A binder to this site on SdhE, an FAD assembly factor from Gammaproteobacteria, faces a mixed chemical problem. The surface is largely helical, with lysine and arginine on one side, acidic residues on another, and leucine, isoleucine and methionine among them. Covering the greasy side chains means approaching charged ones, which are costly to strip of water unless they receive a partner in return.

Target sequence: MSQDKYDLRKIKWRSRRGMRELDQLCDNYLENYFEKAPDEEKDLYLSLLDMQDPELYALLMHKAPYPNEAIKALVLKMNPHLLED

The binder is a nanobody (VHH) of 116 residues, numbered sequentially along the chain rather than by an antibody scheme.

Starting design: QVQLVESGGGLVRTGGSLRLSCAASGSISSGSPMKWYRQAPGLQREWIATIFSRGYTKYASSVEGRFTGSRENEETVYLYLNNLEPEDTAVYYCEVVDIWKGVSYWGQGTQVTVSS

Here is the predicted structure of the unmutated complex.
């Protein structure tokens, strides 16, 4: 299902934000979840990488409302500590 | 609401090339990917390419190496069709996936016909 249409080197480059909190969440997702994820989830992750850092931070730290259920599910996978709150 | 208009289709011989365009009007959320599909008569619609807002692209294996997608801006994408074969004959559709609203918008399609 996941094929060479997902260029991991390019995705890792795009995942590097230079912000410690964001870099940790993206690295963990890429190492542990991305390759196993369905294509829809992979594509959603890639779309989130096109956000600006302050907006992405607010979303991933739940400082902003989730816009829909698909984004909520991805955010909770990327930042599982939100489940302990 | 959002309207998508595809253009650039036509009749071309085997081995020929075309450039398709898709332009959105109305308000789409920034960061929304745009996708290309095609539908041959009697078949299901087939995904062929996704072009993300900042230019990352991916392709179905059936067209990789022959088709190239590019994005001019948040509202406009292109699909370059090269080395066309009769099997590429289809109506080509554009979709924008508004990730914030959780909805998709579709165009009416542009016909591509490849003659032998």
């Amino acid at each position: 299902m996941s094929q060479d249409k997902y260029d991991l080197r390019k995705i890792k480059w795009r995942s590097r934000r230079g912000m410690r909190e964001l870099d940790q969440l993206c690295d963990n997702y890429l190492e542990n979840y991305f390759e196993k994820a369905p294509d829809e989830e992979k594509d959603l992750y890639l779309s989130l990488l096109d956000m600006q850092d302050p907006e992405l931070y607010a979303l991933l730290m739940h400082k902003a409302p989730y816009p829909n259920e698909a984004i909520k599910a991805l955010v909770l996978k990327m930042n599982p500590h939100l489940l302990e709150d | 609401q959002v309207q998508l208009v595809e253009s650039g289709g036509g009749l071309v011989r085997t081995g020929g090339s075309l450039r398709l365009s898709c332009a959105a009007s109305g308000s789409i959320s920034s960061g929304s990917p745009m996708k290309w599909y095609r539908q041959a008569p009697g078949l299901q619609r087939e995904w062929i390419a996704t072009i993300f807002s900042r230019g990352y692209t991916k392709y179905a294996s059936s067209v990789e190496g022959r088709f190239t997608g590019s994005r001019e801006n948040e509202e406009t994408v292109y699909l370059y069709l090269n080395n066309l074969e009769p099997e590429d004959t289809a109506v080509y559709y554009c979709e924008v996936v508004d990730i914030w609203k959780g909805v998709s918008y579709w165009g009416q399609g542009t016909q591509v016909t490849v003659s032998s």

At the start, the binder's CDR2 makes most of the contacts, reaching from the target's N-terminal residues to its D43, L46 and D50. In CDR3, I99 and W100 cover the target's L44, S47, M51, P67 and N68, while framework W47 rests against the target's K5.

All structures and outcomes here are computed predictions, and no binding was measured. Each mutant is made from and compared with the reference, meaning the best design so far. Edits always name binder residues.

## Mutant 1

G31R/F52L/Y56W ranks far lower than the starting design. In the reference, CDR1's G31 only grazes the target's S47, while in CDR2 F52 lies against the target's D43 and L46. Y56 covers the target's K10, I11 and L46 and hydrogen-bonds to the backbone of K5 and D7. The mutant cannot be placed reliably, so there are no new contacts to inspect and no way to divide the loss among the edits.

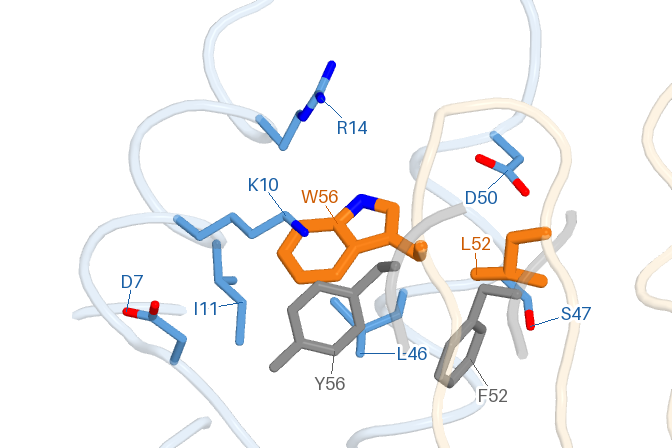
Y56W and F52L near the target's K10, I11 and L46, with old side chains in gray, new ones in orange and target residues in blue. These views use one predicted model apiece and draw its polar contacts as dashes; the text counts only contacts that most of the models share.

## Mutant 2

With Y56P alone, predicted affinity is much lower, and again no dependable complex emerges. Proline has neither the ring that spans the target's K10, I11 and L46 nor the hydroxyl that reaches its backbone. It also restricts the binder's own backbone, so lost contacts and a distorted CDR2 are both plausible causes.

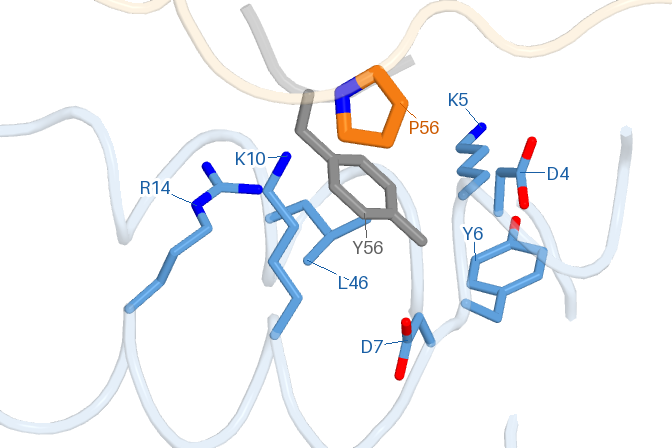
Y56P beside the target's K5, D7, K10 and L46.

## Mutant 3

R54L scores far below the reference. This CDR2 arginine lies along the target's D50 and hydrogen-bonds to its backbone, whereas the leucine mutant finds no convincing position. A leucine side chain cannot donate a hydrogen bond and would put hydrocarbon beside an acid, which probably suits this polar spot poorly.

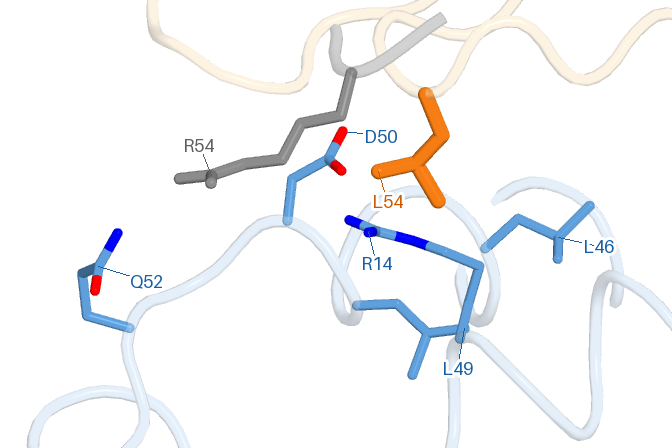
R54L with the target's R14, D50 and Q52.

## Mutant 4

Predicted affinity increases with G31L. Where glycine only brushed the target's S47, leucine reaches its D50 and M51. Methionine is a natural partner for an aliphatic side chain, so the gain probably comes from covering nonpolar surface that CDR1 had left unused.

The rest of the interface adjusts: the binder's W100 gains a backbone hydrogen bond to the target's N68, S53 eases away from D50, and Y56 leaves I11 and now rests on K10, R14 and L46. This mutant becomes the reference.

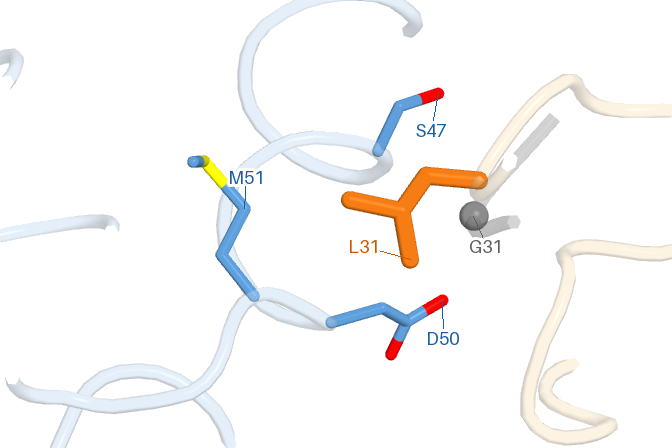
G31L next to the target's S47, D50 and M51.

## Mutant 5

Y56Q ranks lower than the new reference. Glutamine keeps no lasting contact with the target, where tyrosine covered K10, R14 and L46, and the binder's R54 also loses its backbone hydrogen bond to the target's D50. A flexible amide seems a poor substitute for a flat ring, which can lie against leucine and the hydrocarbon stems of basic residues.

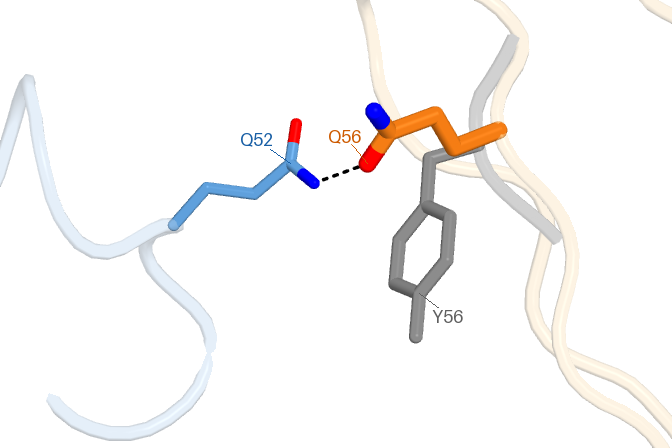
Y56Q, with the old binder laid onto the new pose and the target's Q52 shown.

## Mutant 6

For F52L/Y56A/G102P, predicted affinity decreases sharply. The edits remove both CDR2 rings that meet the target's L46 and put proline in CDR3, where G102 just reaches the target's N68. The model settles on no trustworthy arrangement. Losing so much aromatic surface is a reasonable explanation, though the proline may contribute too.

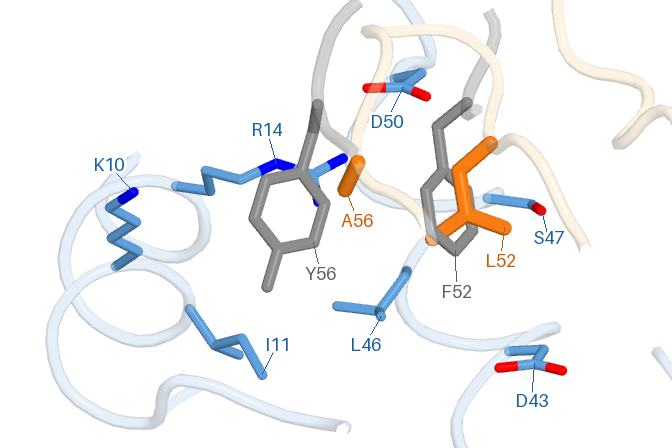
F52L and Y56A among the target's K10, R14, D43 and L46.

## Mutant 7

L31P/F52L/G102E falls far below the reference in the ranking. It replaces the leucine on the target's D50 and M51, shrinks the side chain on D43, L46 and S47, and adds an acid near N68. Its placement is too uncertain to read. Keeping the binder's Y56 is evidently not enough, but no single edit can be blamed.

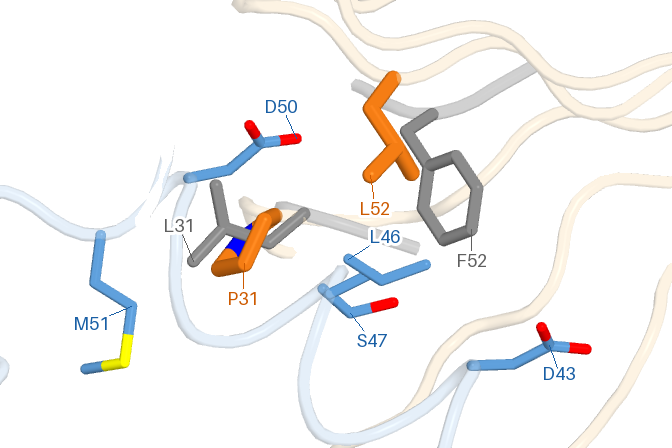
F52L and L31P along the target's D43, L46, D50 and M51.

## Mutant 8

Y56G gives a much lower predicted affinity, with no reliable binding mode. Glycine removes the side chain that covered the target's K10, R14 and L46, and it makes the loop more flexible. Together with the proline and glutamine mutants, this suggests that the tyrosine is an anchor.

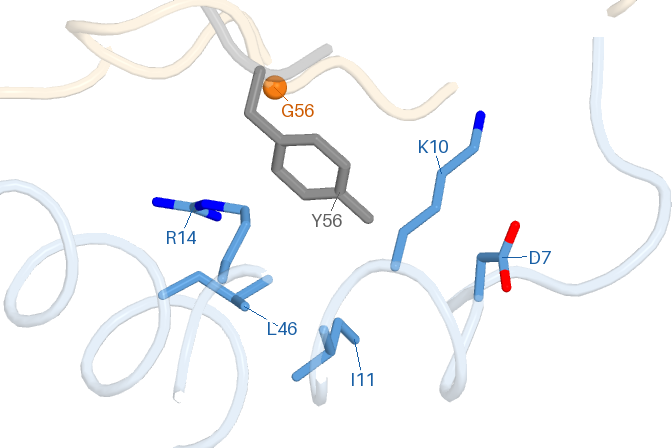
Y56G facing the target's K10, I11, R14 and L46.

## Mutant 9

F52L/Y56F/W100L scores far below the reference. Besides altering both CDR2 rings, it replaces the CDR3 tryptophan that covers the target's M51, P67 and I71. No credible complex is available for comparison. It is tempting to conclude that the hydroxyl of the binder's Y56 is essential, but the two accompanying leucines could equally account for the result.

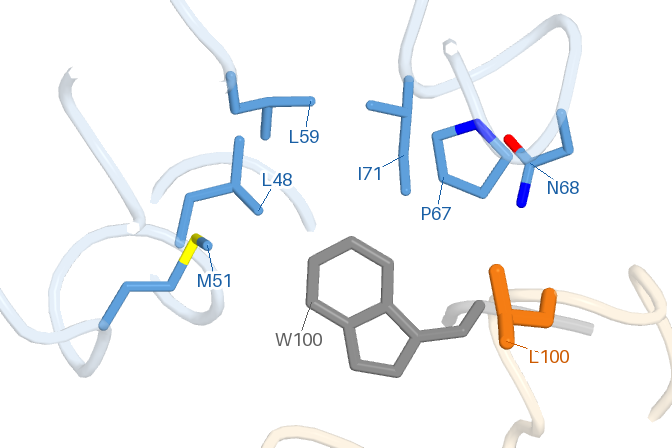
W100L near the target's M51, P67, N68 and I71, with the mutant laid onto the earlier design's pose.

## Mutant 10

Predicted affinity drops steeply with S53R/R54H/Y56W. In the reference, the binder's S53 skims the target's D50, R54 hydrogen-bonds with that residue, and Y56 lies on K10, R14 and L46. The mutant's position on the target is unresolved. Three changes of shape in one short loop may be more than it can accommodate, and their separate effects are unknown.

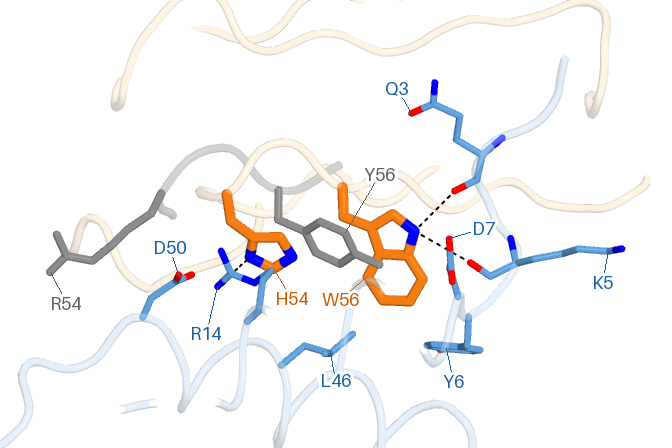
Y56W and R54H with the target's D7, R14, L46 and D50.

## Mutant 11

K58T ranks higher than the reference. The CDR2 lysine formed a salt bridge with the target's D43 and both touched and hydrogen-bonded to its Y6, whereas threonine makes only glancing contact with K5 and Y6.

The contacts do not explain this gain. Threonine may suit the local strand better, or less positive charge near the target's K5 may help, but both ideas are conjecture. K58T is carried forward with G31L in the new reference.

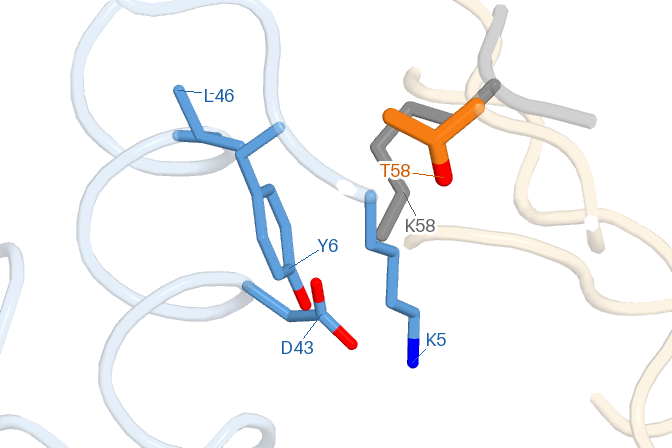
K58T beside the target's K5, Y6, D43 and L46.

## Mutant 12

S30G leaves predicted affinity essentially unchanged. Neither serine nor glycine at this CDR1 position holds a steady contact with the target, so there is little to gain or lose. The reference keeps its serine.

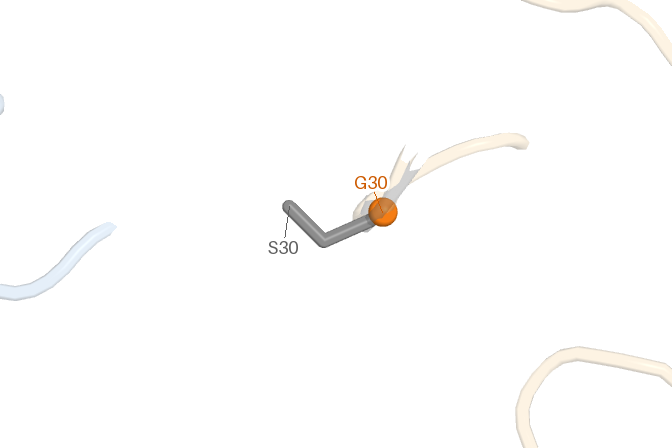
S30G, with no target residue close enough to be drawn.

## Mutant 13

L31V/F52Y/S53D scores below the reference. Valine still meets the target's D50 and M51. Tyrosine keeps D43 and L46, adds S47 and hydrogen-bonds to D43. The new aspartate presses against the target's D50 and bonds to it through the binder's backbone, while W100 picks up the target's L59.

More contacts do not guarantee a better design. Placing one acid against another may be costly, and the shorter valine may cover less surface, but neither effect is isolated.

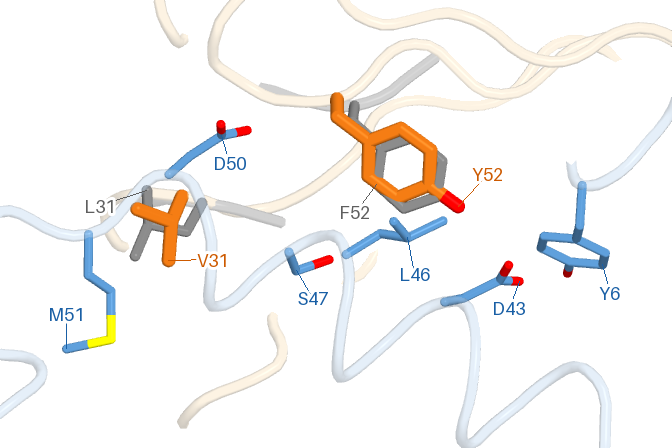
F52Y and L31V against the target's D43, L46, D50 and M51.

## Mutant 14

W100F ranks about level with the reference. Phenylalanine preserves the contacts with the target's M51, P67 and I71, as well as the backbone hydrogen bond to N68. A single aromatic ring appears sufficient for this nonpolar patch. The reference retains tryptophan.

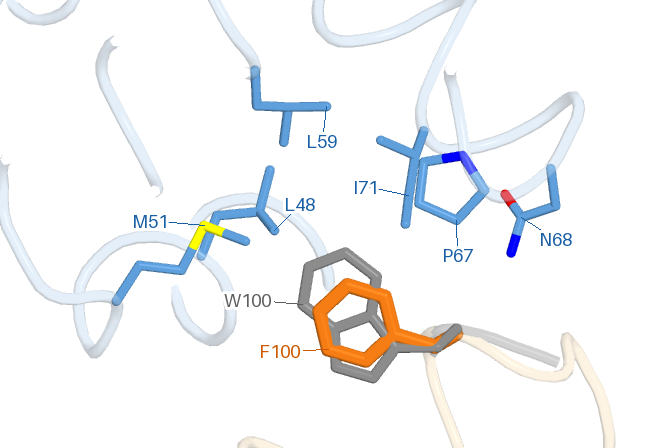
W100F among the target's M51, P67, N68 and I71.

## Mutant 15

With K101R, predicted affinity hardly moves. Both side chains are long and positive, and either residue makes only marginal contact with the target's N68 from CDR3. The interface is much as before, and the edit is not kept.

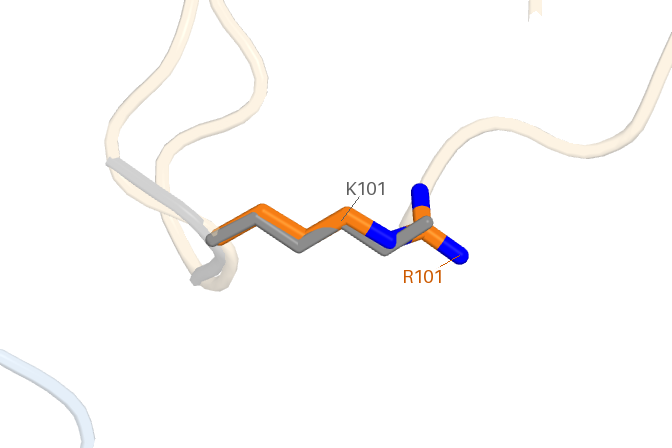
K101R, with no target residue near enough to appear.

## Mutant 16

G102S scores about the same as the reference, which stays in place. Serine turns a faint contact with the target's N68 into a hydrogen bond. At the edge of an interface, such a bond may simply replace one made to water, bringing little net benefit.

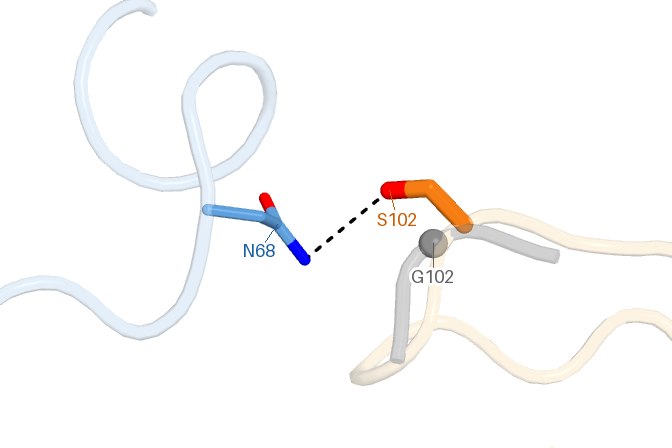
G102S next to the target's N68.

## Mutant 17

Predicted affinity is lower for R54K/Y56D/I99V. Lysine maintains hydrogen bonding with the target's D50. Aspartate forms salt bridges with the target's K10 and R14 but gives up the tyrosine's contact with L46. In CDR3, valine keeps the target's L44 and the backbone bond to N68 but no longer reaches S47.

The new charge pairs may not repay the lost nonpolar contact, although the three edits cannot be judged separately.

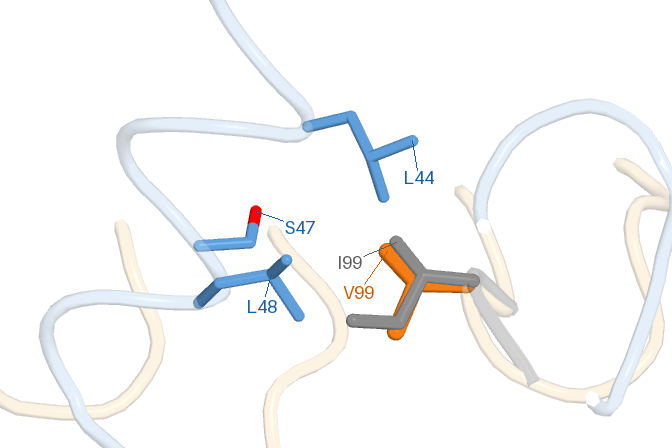
I99V beside the target's L44, S47 and L48.

## Mutant 18

R54N ranks lower than the reference. Asparagine keeps both the close contact and the backbone hydrogen bond with the target's D50, and even adds a side-chain bond, so the contacts alone do not account for the decline. Arginine's positive charge near this acid, or its length, may matter. The charge explanation would also fit the result with leucine.

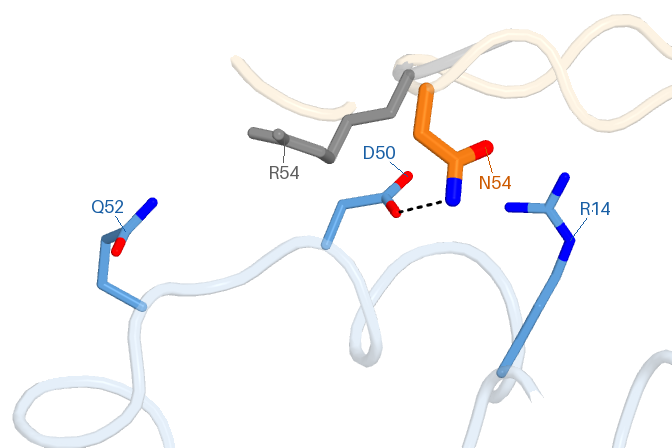
R54N with the target's R14, D50 and Q52.

## Mutant 19

L31F/W100F/G102A scores above the reference and replaces it. The binder's F31 keeps the target's D50 and M51 and extends to E55. F100 holds P67, I71 and the backbone bond to N68 but no longer contacts M51, while A102 settles against N68.

W100F alone made little difference, so the gain probably involves the wider reach of F31, the added methyl of A102, or the way the edits fit together.

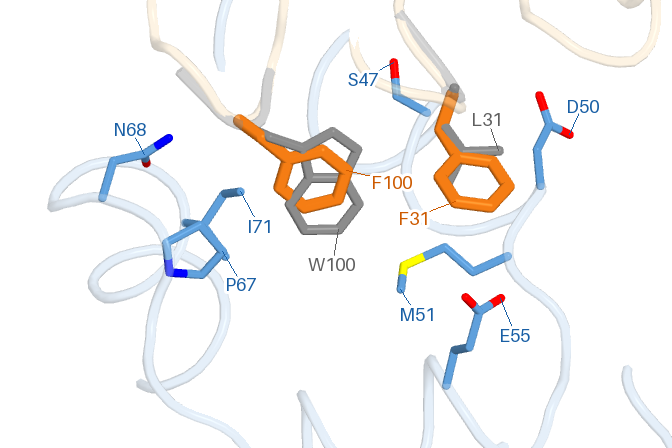
W100F and L31F around the target's D50, M51, E55, P67 and I71.

## What the predictions favor

The best design overall is mutant 19, which differs from the start by G31F/K58T/W100F/G102A. Its predicted affinity is far higher than that of the starting design, and its interface is modelled with confidence.

Final design: QVQLVESGGGLVRTGGSLRLSCAASGSISSFSPMKWYRQAPGLQREWIATIFSRGYTTYASSVEGRFTGSRENEETVYLYLNNLEPEDTAVYYCEVVDIFKAVSYWGQGTQVTVSS

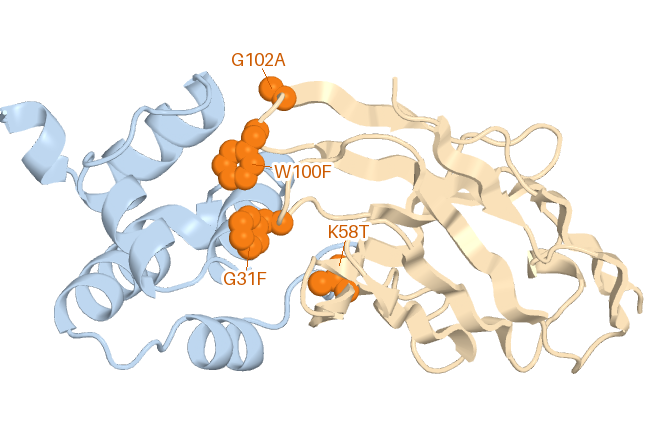
The final complex, with the target in pale blue, the binder in pale orange and side chains that differ from the start as orange spheres.

The predictions favor a binder anchored by CDR2. Tyrosine at binder position 56 covers the target's K10, I11, R14 and L46, and arginine at 54 joins S53 in holding the target's D50. Phenylalanine at 52 lies over the target's D43 and L46. Every mutant that replaces it ranks lower, though it is never changed alone.

Around that anchor, the models favor nonpolar contact. Position 31 benefits from a sizeable hydrophobic side chain, leucine or phenylalanine, against the target's M51. In CDR3, I99 covers the target's L44 and S47, and either tryptophan or phenylalanine at 100 covers P67 and I71, with the backbone of both positions bonding to N68. Small residues are tolerated at 102. Threonine is preferred to lysine at 58, and in the final model the target's D43 pairs with the binder's K35.

The clearest things to avoid are removing the ring at 56 and putting leucine or asparagine at 54. An acid at 53, facing the target's D50, is suspect on weaker evidence. Extra hydrogen bonds and salt bridges do not reliably raise predicted affinity here, so the predictions favor keeping the CDR2 anchor intact and extending hydrophobic cover beside it.